Q: The target is the bacterial crossover junction endodeoxyribonuclease RuvC: MPNSRLILGIDPGTALVGWGVVCQQGNKLSLRAVGCIKNTPQMPQSERLLRIYEQTTKILAEYKPDVAAVEKLFFTKNITTGMSVSQARGVILLTLIQSGIKLAEYGPEQVKLSVCGYGRADKKQVQTMVKRLLGLKEIVKPDDAADALATAICHAQSSILDRVKIKKKN

The starting binder is a nanobody, numbered sequentially along its chain: QVQLVESGGGMVQPGGSLRLSCAASGFTFSIYPMSWVRRAPGKGPEWVSTIWIIGGYTNYADSVKGRFTISRDNAKNTLYLQMNSLKPEDTALYYCAAVDVRRVGYHWGQGTQVTVSS

Computed backbone of the complex, before any changes:
């Protein structure tokens, strides 16, 4: 894969896990695939986690991405939601490691800055720029899938800058 | 080491045009997204426009869409802002900024003053 990469973006959630696969070829990005892992409201948390594991494994087997980009988790005032998202995220990270997929993590402001040029961009601005940067005809839905693609785009931009090495100090 | 030097500001009447330039040195200009940000008297910074490396796309604040055009010349390490149909509310100090997504930050120039007076 010397001149192109597949980047999997994942947006962990309690009811919905957004995901998307972006092909990067130099400065050009294109959409390879996008979707969501959906859980029903009646599903116990342990079964939601198993489903997330199984569906993530299928995505990894089908697309074989070179790297997975995941948004860093920040604590919220809703502790119950934060704990559930942390559990889903933990399963996804374990699945990535077991599959030998490299992990890259990005903060929410990093993602917005990369995609919109402005760290306080709103969700509509992010969705518009995801569409433009991937050359799409329509806004990606649901929001969780668009967010996953935004994280993948953030990795694409950051990886270009990673070629700058820190020089040794005297 | 990173240097951004803006030029092209000045006084202009409403409806007029100006072209701002930003000369970049001390870093690899061609791999950085670049922005213009302005600060009106007594106000905080306002994002104006960004031009990306990926796909060559641009984005603009609603207040300037259709009037301003951002562009870059990577061979000359120069960023531009073409400002048409200028209004008194465009009066501000205009800064060139290199966007560093790894550190969630900007590298700033010193700014160039644009004054639109009737």
């Amino acid at each position: 894969m010397p001149n192109s990469r597949l980047i999997l973006g994942i947006d962990p959630g309690t009811a919905l896990v957004g995901w998307g696969v972006v092909c990067q070829q130099g400065n050009k990005l294109s959409l390879r695939a996008v979707g969501c892992i959906k859980n029903t409201p009646q599903m116990p948390q342990s079964e939601r986690l198993l489903r997330i594991y199984e569906q993530t494994t299928k995505i990894l087997a089908e697309y074989k991405p070179d790297v997975a980009a995941v948004e860093k988790l920040f604590f919220t005032k809703n502790i119950t939601t934060g704990m559930s998202v942390s559990q889903a995220r933990g399963v996804i990270l374990l699945t990535l490691i077991q599959s030998g997929i490299k992990l890259a993590e990005y903060g929410p402001e990093q993602v917005k800055l990369s995609v919109c040029g402005y760290g306080r961009a709103d969700k509509k601005q992010v969705q518009t720029m995801v569409k433009r940067l991937l050359g799409l005809k329509e806004i990606v839905k649901p929001d969780d899938a668009a967010d996953a693609l935004a994280t993948a785009i953030c990795h694409a931009q950051s990886s270009i800058l990673d070629r700058v090495k820190i020089k040794k100090k005297n | 080491q990173v240097q951004l030097v803006e030029s092209g500001g000045g006084m202009v009447q409403p409806g007029g045009s100006l072209r701002l330039s930003c000369a970049a040195s001390g870093f690899t200009f061609s791999i950085y997204p670049m922005s213009w940000v302005r600060r009106a008297p007594g106000k905080g910074p306002e994002w104006v426009s960004t031009i990306w490396i990926i796909g060559g796309y641009t984005n603009y604040a609603d207040s300037v869409k259709g009037r301003f055009t951002i562009s870059r010349d990577n061979a000359k390490n120069t960023l531009y802002l073409q400002m048409n149909s200028l209004k008194p509310e465009d009066t501000a100090l205009y800064y060139c900024a290199a966007v560093d997504v790894r550190r969630v930050g900007y590298h700033w120039g010193q700014g160039t003053q644009v004054t639109v007076s009737s």

A: The structures here are computed, so every effect on binding is a prediction, not a measurement.

Q: Assuming a candidate with Thr58→Asp and Asp100→Phe were built, would it bind better than the starting design?

A: Probably not; it is predicted to fall short. Originally, Thr58 in CDR2 grazes the target's Arg132, and Asp100 in CDR3 grazes its Leu113 and Leu161. The candidate has no reliable bound structure, so neither substitution can be singled out. The start remains the running best.

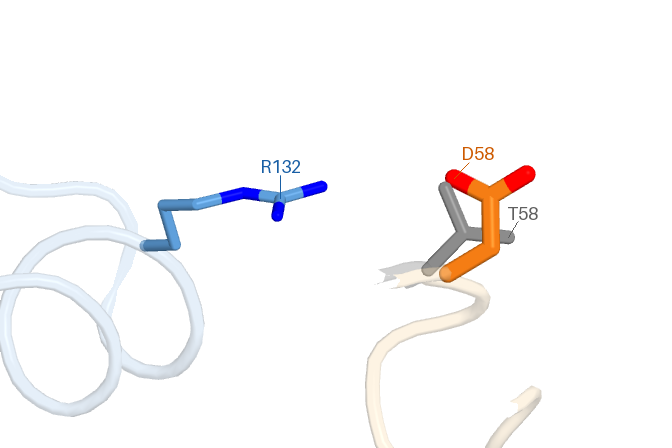
Thr58→Asp beside the target's Arg132, with the old side chain gray, the new one orange and target residues blue. Each close-up shows one of several predicted models, with close polar atoms joined by dashes; some don't hold up in repeat predictions, and the text doesn't count them.

Q: Can I order Ile54→Met without worrying about losing binding?

A: Yes, predicted binding holds about steady, though the substitution is not carried forward. Ile54 in CDR2 rests against the target's Asn27, Leu29, Ala156, Gln157 and Ile160. Methionine keeps only Asn27, and the binder's Gly55 loses its backbone hydrogen bond to that residue. The contacts don't explain why this costs so little.

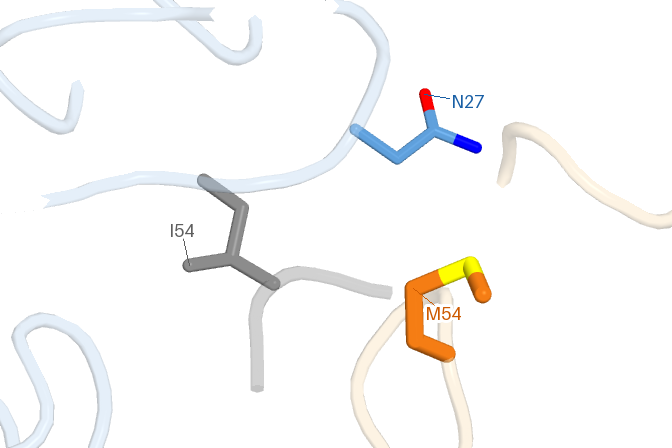
Ile54→Met near the target's Asn27, with the old binder laid onto the new pose.

Q: Which binds more tightly, the running best or a candidate with Tyr32→Phe and Ser35→Asn?

A: The running best, according to the predictions. In CDR1, Tyr32 leans on the target's Leu161, while Ser35 just brushes its Gly117. One substitution removes a hydroxyl and the other enlarges a small polar side chain, but the new contacts are too uncertain to say which matters.

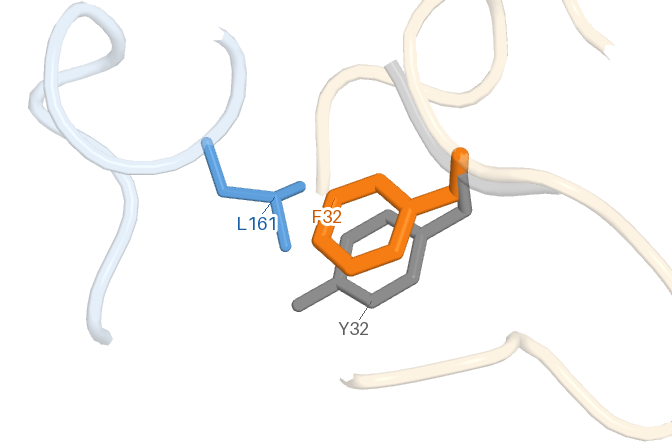
Tyr32→Phe next to the target's Leu161.

Q: Does pairing Tyr32→Asn with Thr50→Asp weaken the interaction?

A: Yes, the modelled interaction is far weaker. Asparagine removes the ring that meets the target's Leu161, and aspartate puts a charge where CDR2's Thr50 lies against the target's Gly117. Lost packing or a buried charge could each hurt, but without a dependable pose both remain inferences.

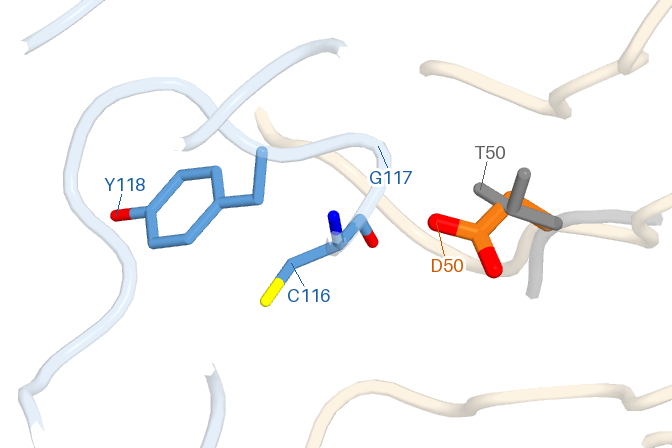
Thr50→Asp with the target's Cys116, Gly117 and Tyr118.

Q: If Val99→Tyr went into the binder, would the complex be more or less stable?

A: Less stable, as computed. Val99 in CDR3 makes a nonpolar contact with Leu113 on a target helix. Tyrosine may be too bulky for that spot, although its placement is unresolved.

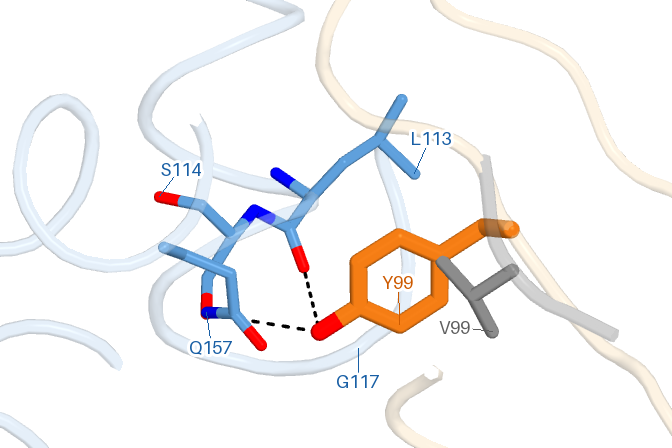
Val99→Tyr among the target's Leu113, Ser114, Gly117 and Gln157.

Q: Would a Val104→His candidate, once built, beat the running best at binding?

A: Probably not; weaker binding is expected. Val104 in CDR3 sits against the target's Glu109 and Gln110. Histidine brings a larger, polar ring that may fit poorly, but no trustworthy structure shows where it goes.

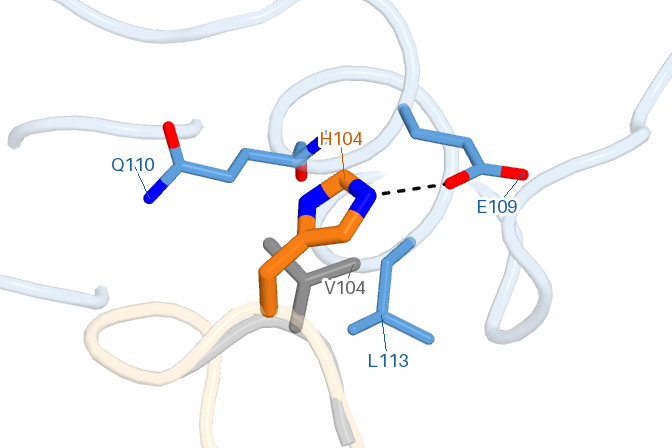
Val104→His near the target's Glu109, Gln110 and Leu113.

Q: Can I order Val104→Gln without risking binding?

A: No, binding is predicted to drop. Glutamine could in principle hydrogen-bond with the target's Glu109 or Gln110, which valine touches, yet the candidate settles into no clear pose. As with histidine, size may be the problem.

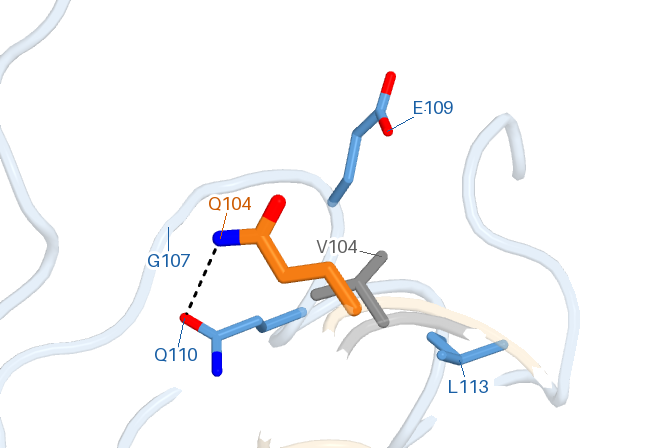
Val104→Gln with the target's Gly107, Glu109, Gln110 and Leu113.

Q: Compare a candidate carrying Tyr32→Pro and Val101→Leu with the running best. Which binds more tightly?

A: The running best, still the starting design, by a wide predicted margin. Its Val101 in CDR3 nestles among the target's Leu113, Ser114, Gln157 and Ser158, with a backbone hydrogen bond to Gln110. Leucine might crowd that site, while proline removes the ring contacting the target's Leu161 and might distort CDR1. The new arrangement is uncertain, and the two effects can't be separated.

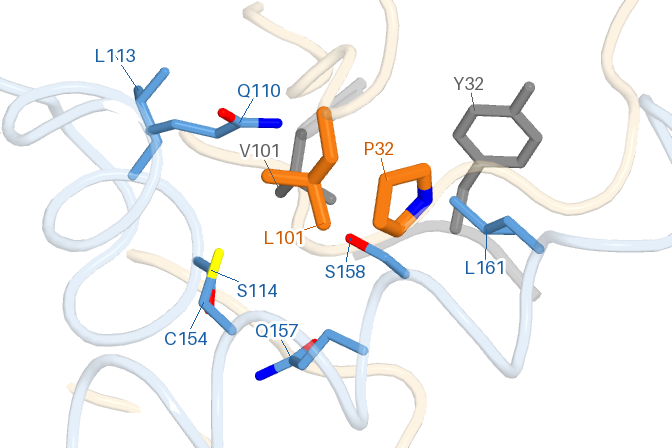
Tyr32→Pro and Val101→Leu with target residues including Gln110, Leu113, Gln157 and Leu161.

Q: Does Trp52→Phe weaken the interaction?

A: No, it is predicted to tighten greatly, and this candidate becomes the running best. Trp52 in CDR2 covers the target's Val115, Cys116, Gly117 and Met129 and hydrogen-bonds to the backbone of its Ser114. Phenylalanine gives up that bond but keeps the packing. Nearby, the binder's Ile54 trades the target's Ala156 and Ile160 for Leu133. A smaller, wholly nonpolar ring seems to suit this largely hydrophobic patch better.

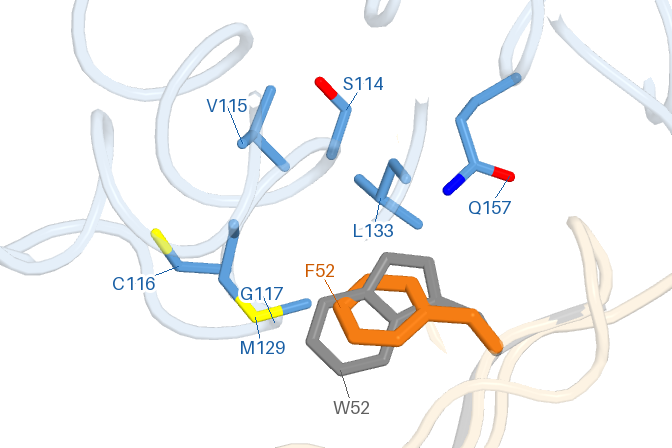
Trp52→Phe with the target's Ser114 through Gly117, Met129 and Leu133.

Q: If Phe52→Tyr went in next, would the complex be more or less stable?

A: Far less stable in the prediction, so Phe52 stays. Tyrosine still meets the target's Val115, Cys116 and Met129, exchanges Gly117 for Leu133, and hydrogen-bonds to the Val115 and Cys116 backbones. The binder's Arg102 also ends up near the target's like-charged Lys165. That repulsion may contribute, and the new bonds may not repay the cost of taking a hydroxyl out of water.

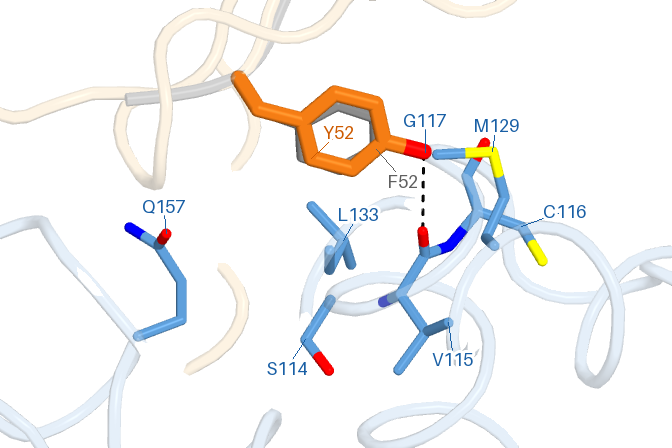
Phe52→Tyr with target residues including Val115, Cys116, Met129 and Leu133.

Q: Assuming the Val104→Ala candidate were built, would it beat the running best?

A: Most likely, yes; computed binding improves, and the substitution is kept alongside Phe52. Alanine retains the target's Gln110 and releases Glu109, while the binder's Val101 loses contact with the target's Leu113, Gln157 and Ser158. Lost contacts don't explain a gain, but together with the histidine and glutamine results, this suggests position 104 prefers a small side chain.

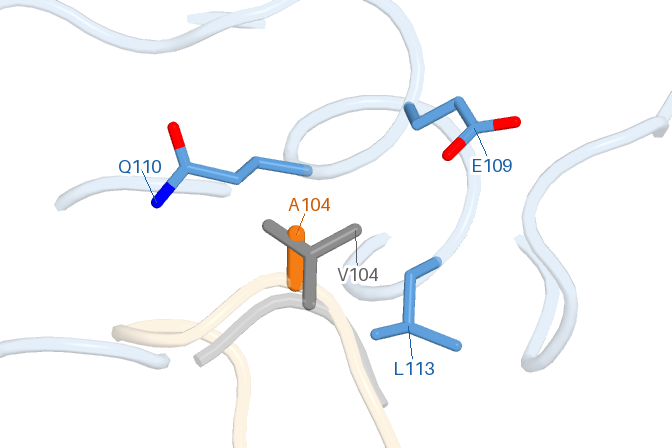
Val104→Ala beside the target's Glu109, Gln110 and Leu113.

Q: Can I order Phe52→Thr together with Ile53→Tyr and expect to keep binding?

A: No, predicted binding falls sharply. Threonine touches only the target's Leu133, abandoning the patch that phenylalanine covers. Next door in CDR2, tyrosine keeps isoleucine's contacts with the target's Asn27 and Ile160 and adds Gln157. The binder's Gly55 also loses its hydrogen bond to that Asn27. Removing the ring at position 52 is a plausible cause, though neither substitution is tested alone.

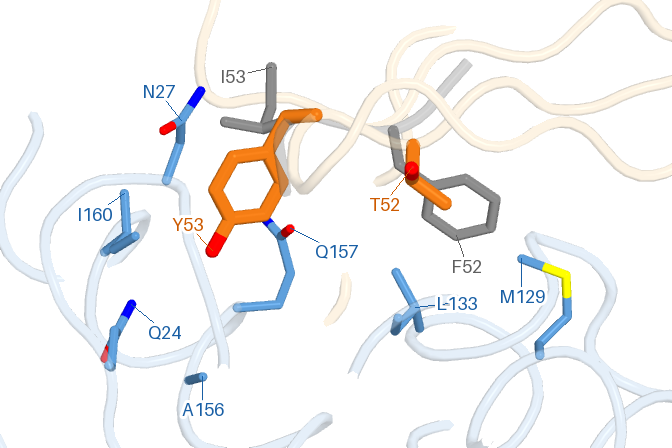
Phe52→Thr and Ile53→Tyr with target residues including Asn27, Met129, Leu133, Gln157 and Ile160.

Q: Between the running best and a candidate with Gly55→Arg and Tyr57→Val, which binds more tightly?

A: The candidate is predicted to, and both CDR2 substitutions are carried forward. Gly55 offers only a backbone hydrogen bond to the target's Asn27. Arginine instead bonds to the backbones of the target's Leu29, Leu133 and Leu134, and lies along Leu133, Leu134 and Gly135. Valine preserves tyrosine's contacts with the target's Arg132 and Leu133 and adds Met129. Arginine may suit the exposed carbonyls at a helix end, and valine the nonpolar surface beside them, but the credit belongs to the pair.

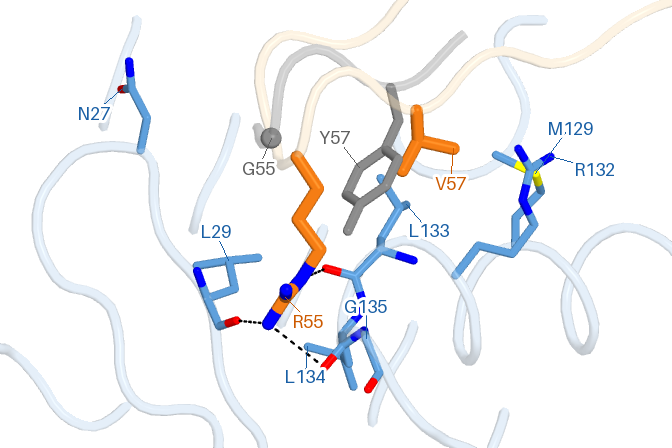
Gly55→Arg and Tyr57→Val with the target's Asn27, Leu29, Met129 and Arg132 through Gly135.

Q: Does Tyr106→Thr weaken the interaction?

A: Yes, it is expected to, so tyrosine stays. Tyr106 in CDR3 presses on the target's Leu113 and hydrogen-bonds to the backbone of its Gly117. Threonine makes no lasting contact, presumably because it is too short to reach.

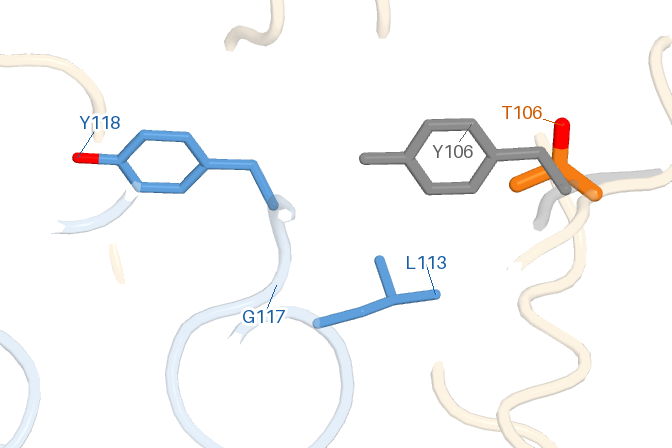
Tyr106→Thr near the target's Leu113, Gly117 and Tyr118.

Q: With Gly105→Ile in the binder, would the complex be more or less stable?

A: About equally stable, as modelled, and the running best is unchanged. Glycine and isoleucine at this CDR3 position both only skim the target's Leu113, so the added bulk apparently finds little to grip.

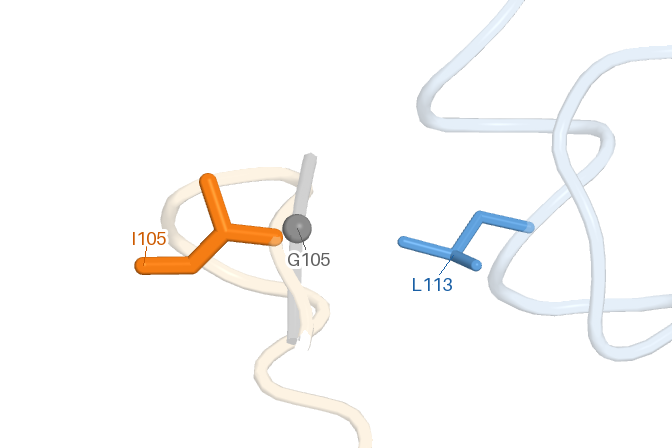
Gly105→Ile beside the target's Leu113.

Q: Which design ranks highest overall?

A: The one combining Trp52→Phe, Gly55→Arg, Tyr57→Val and Val104→Ala. It has a confidently modelled interface and is predicted to bind far better than the start.

Its sequence is: QVQLVESGGGMVQPGGSLRLSCAASGFTFSIYPMSWVRRAPGKGPEWVSTIFIIRGVTNYADSVKGRFTISRDNAKNTLYLQMNSLKPEDTALYYCAAVDVRRAGYHWGQGTQVTVSS

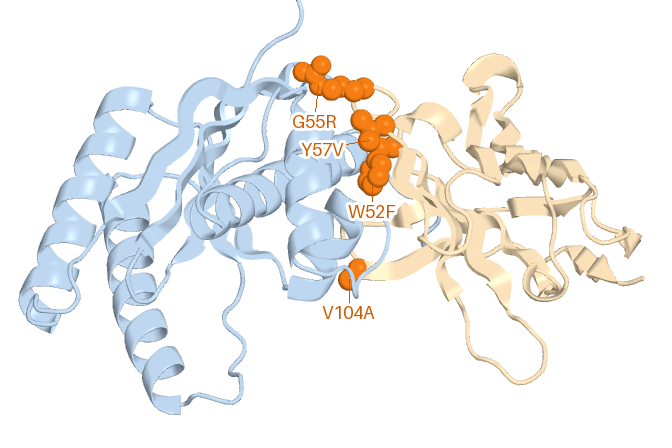
The whole final complex, with the target pale blue, the binder pale orange and side chains that differ from the start as orange spheres.

Q: What does this target want from a binder?

A: In CDR2, the predictions favor phenylalanine at position 52, against the target's Val115, Cys116, Met129 and Leu133. They also favor arginine at 55, reaching the target's backbone, paired with a compact, nonpolar valine at 57.

In CDR3, they favor valine at 99 against the target's Leu113, a small residue at 104 beside its Gln110, and tyrosine at 106 spanning its Leu113 and Gly117. The best design also keeps Tyr32, Thr50 and Val101 at the interface, though the evidence for them comes only from paired substitutions.

The predictions argue against tryptophan or tyrosine at 52, bulky side chains at 99 and 104, and shortening 106. At position 52 especially, a nonpolar fit appears to count for more than extra hydrogen bonds.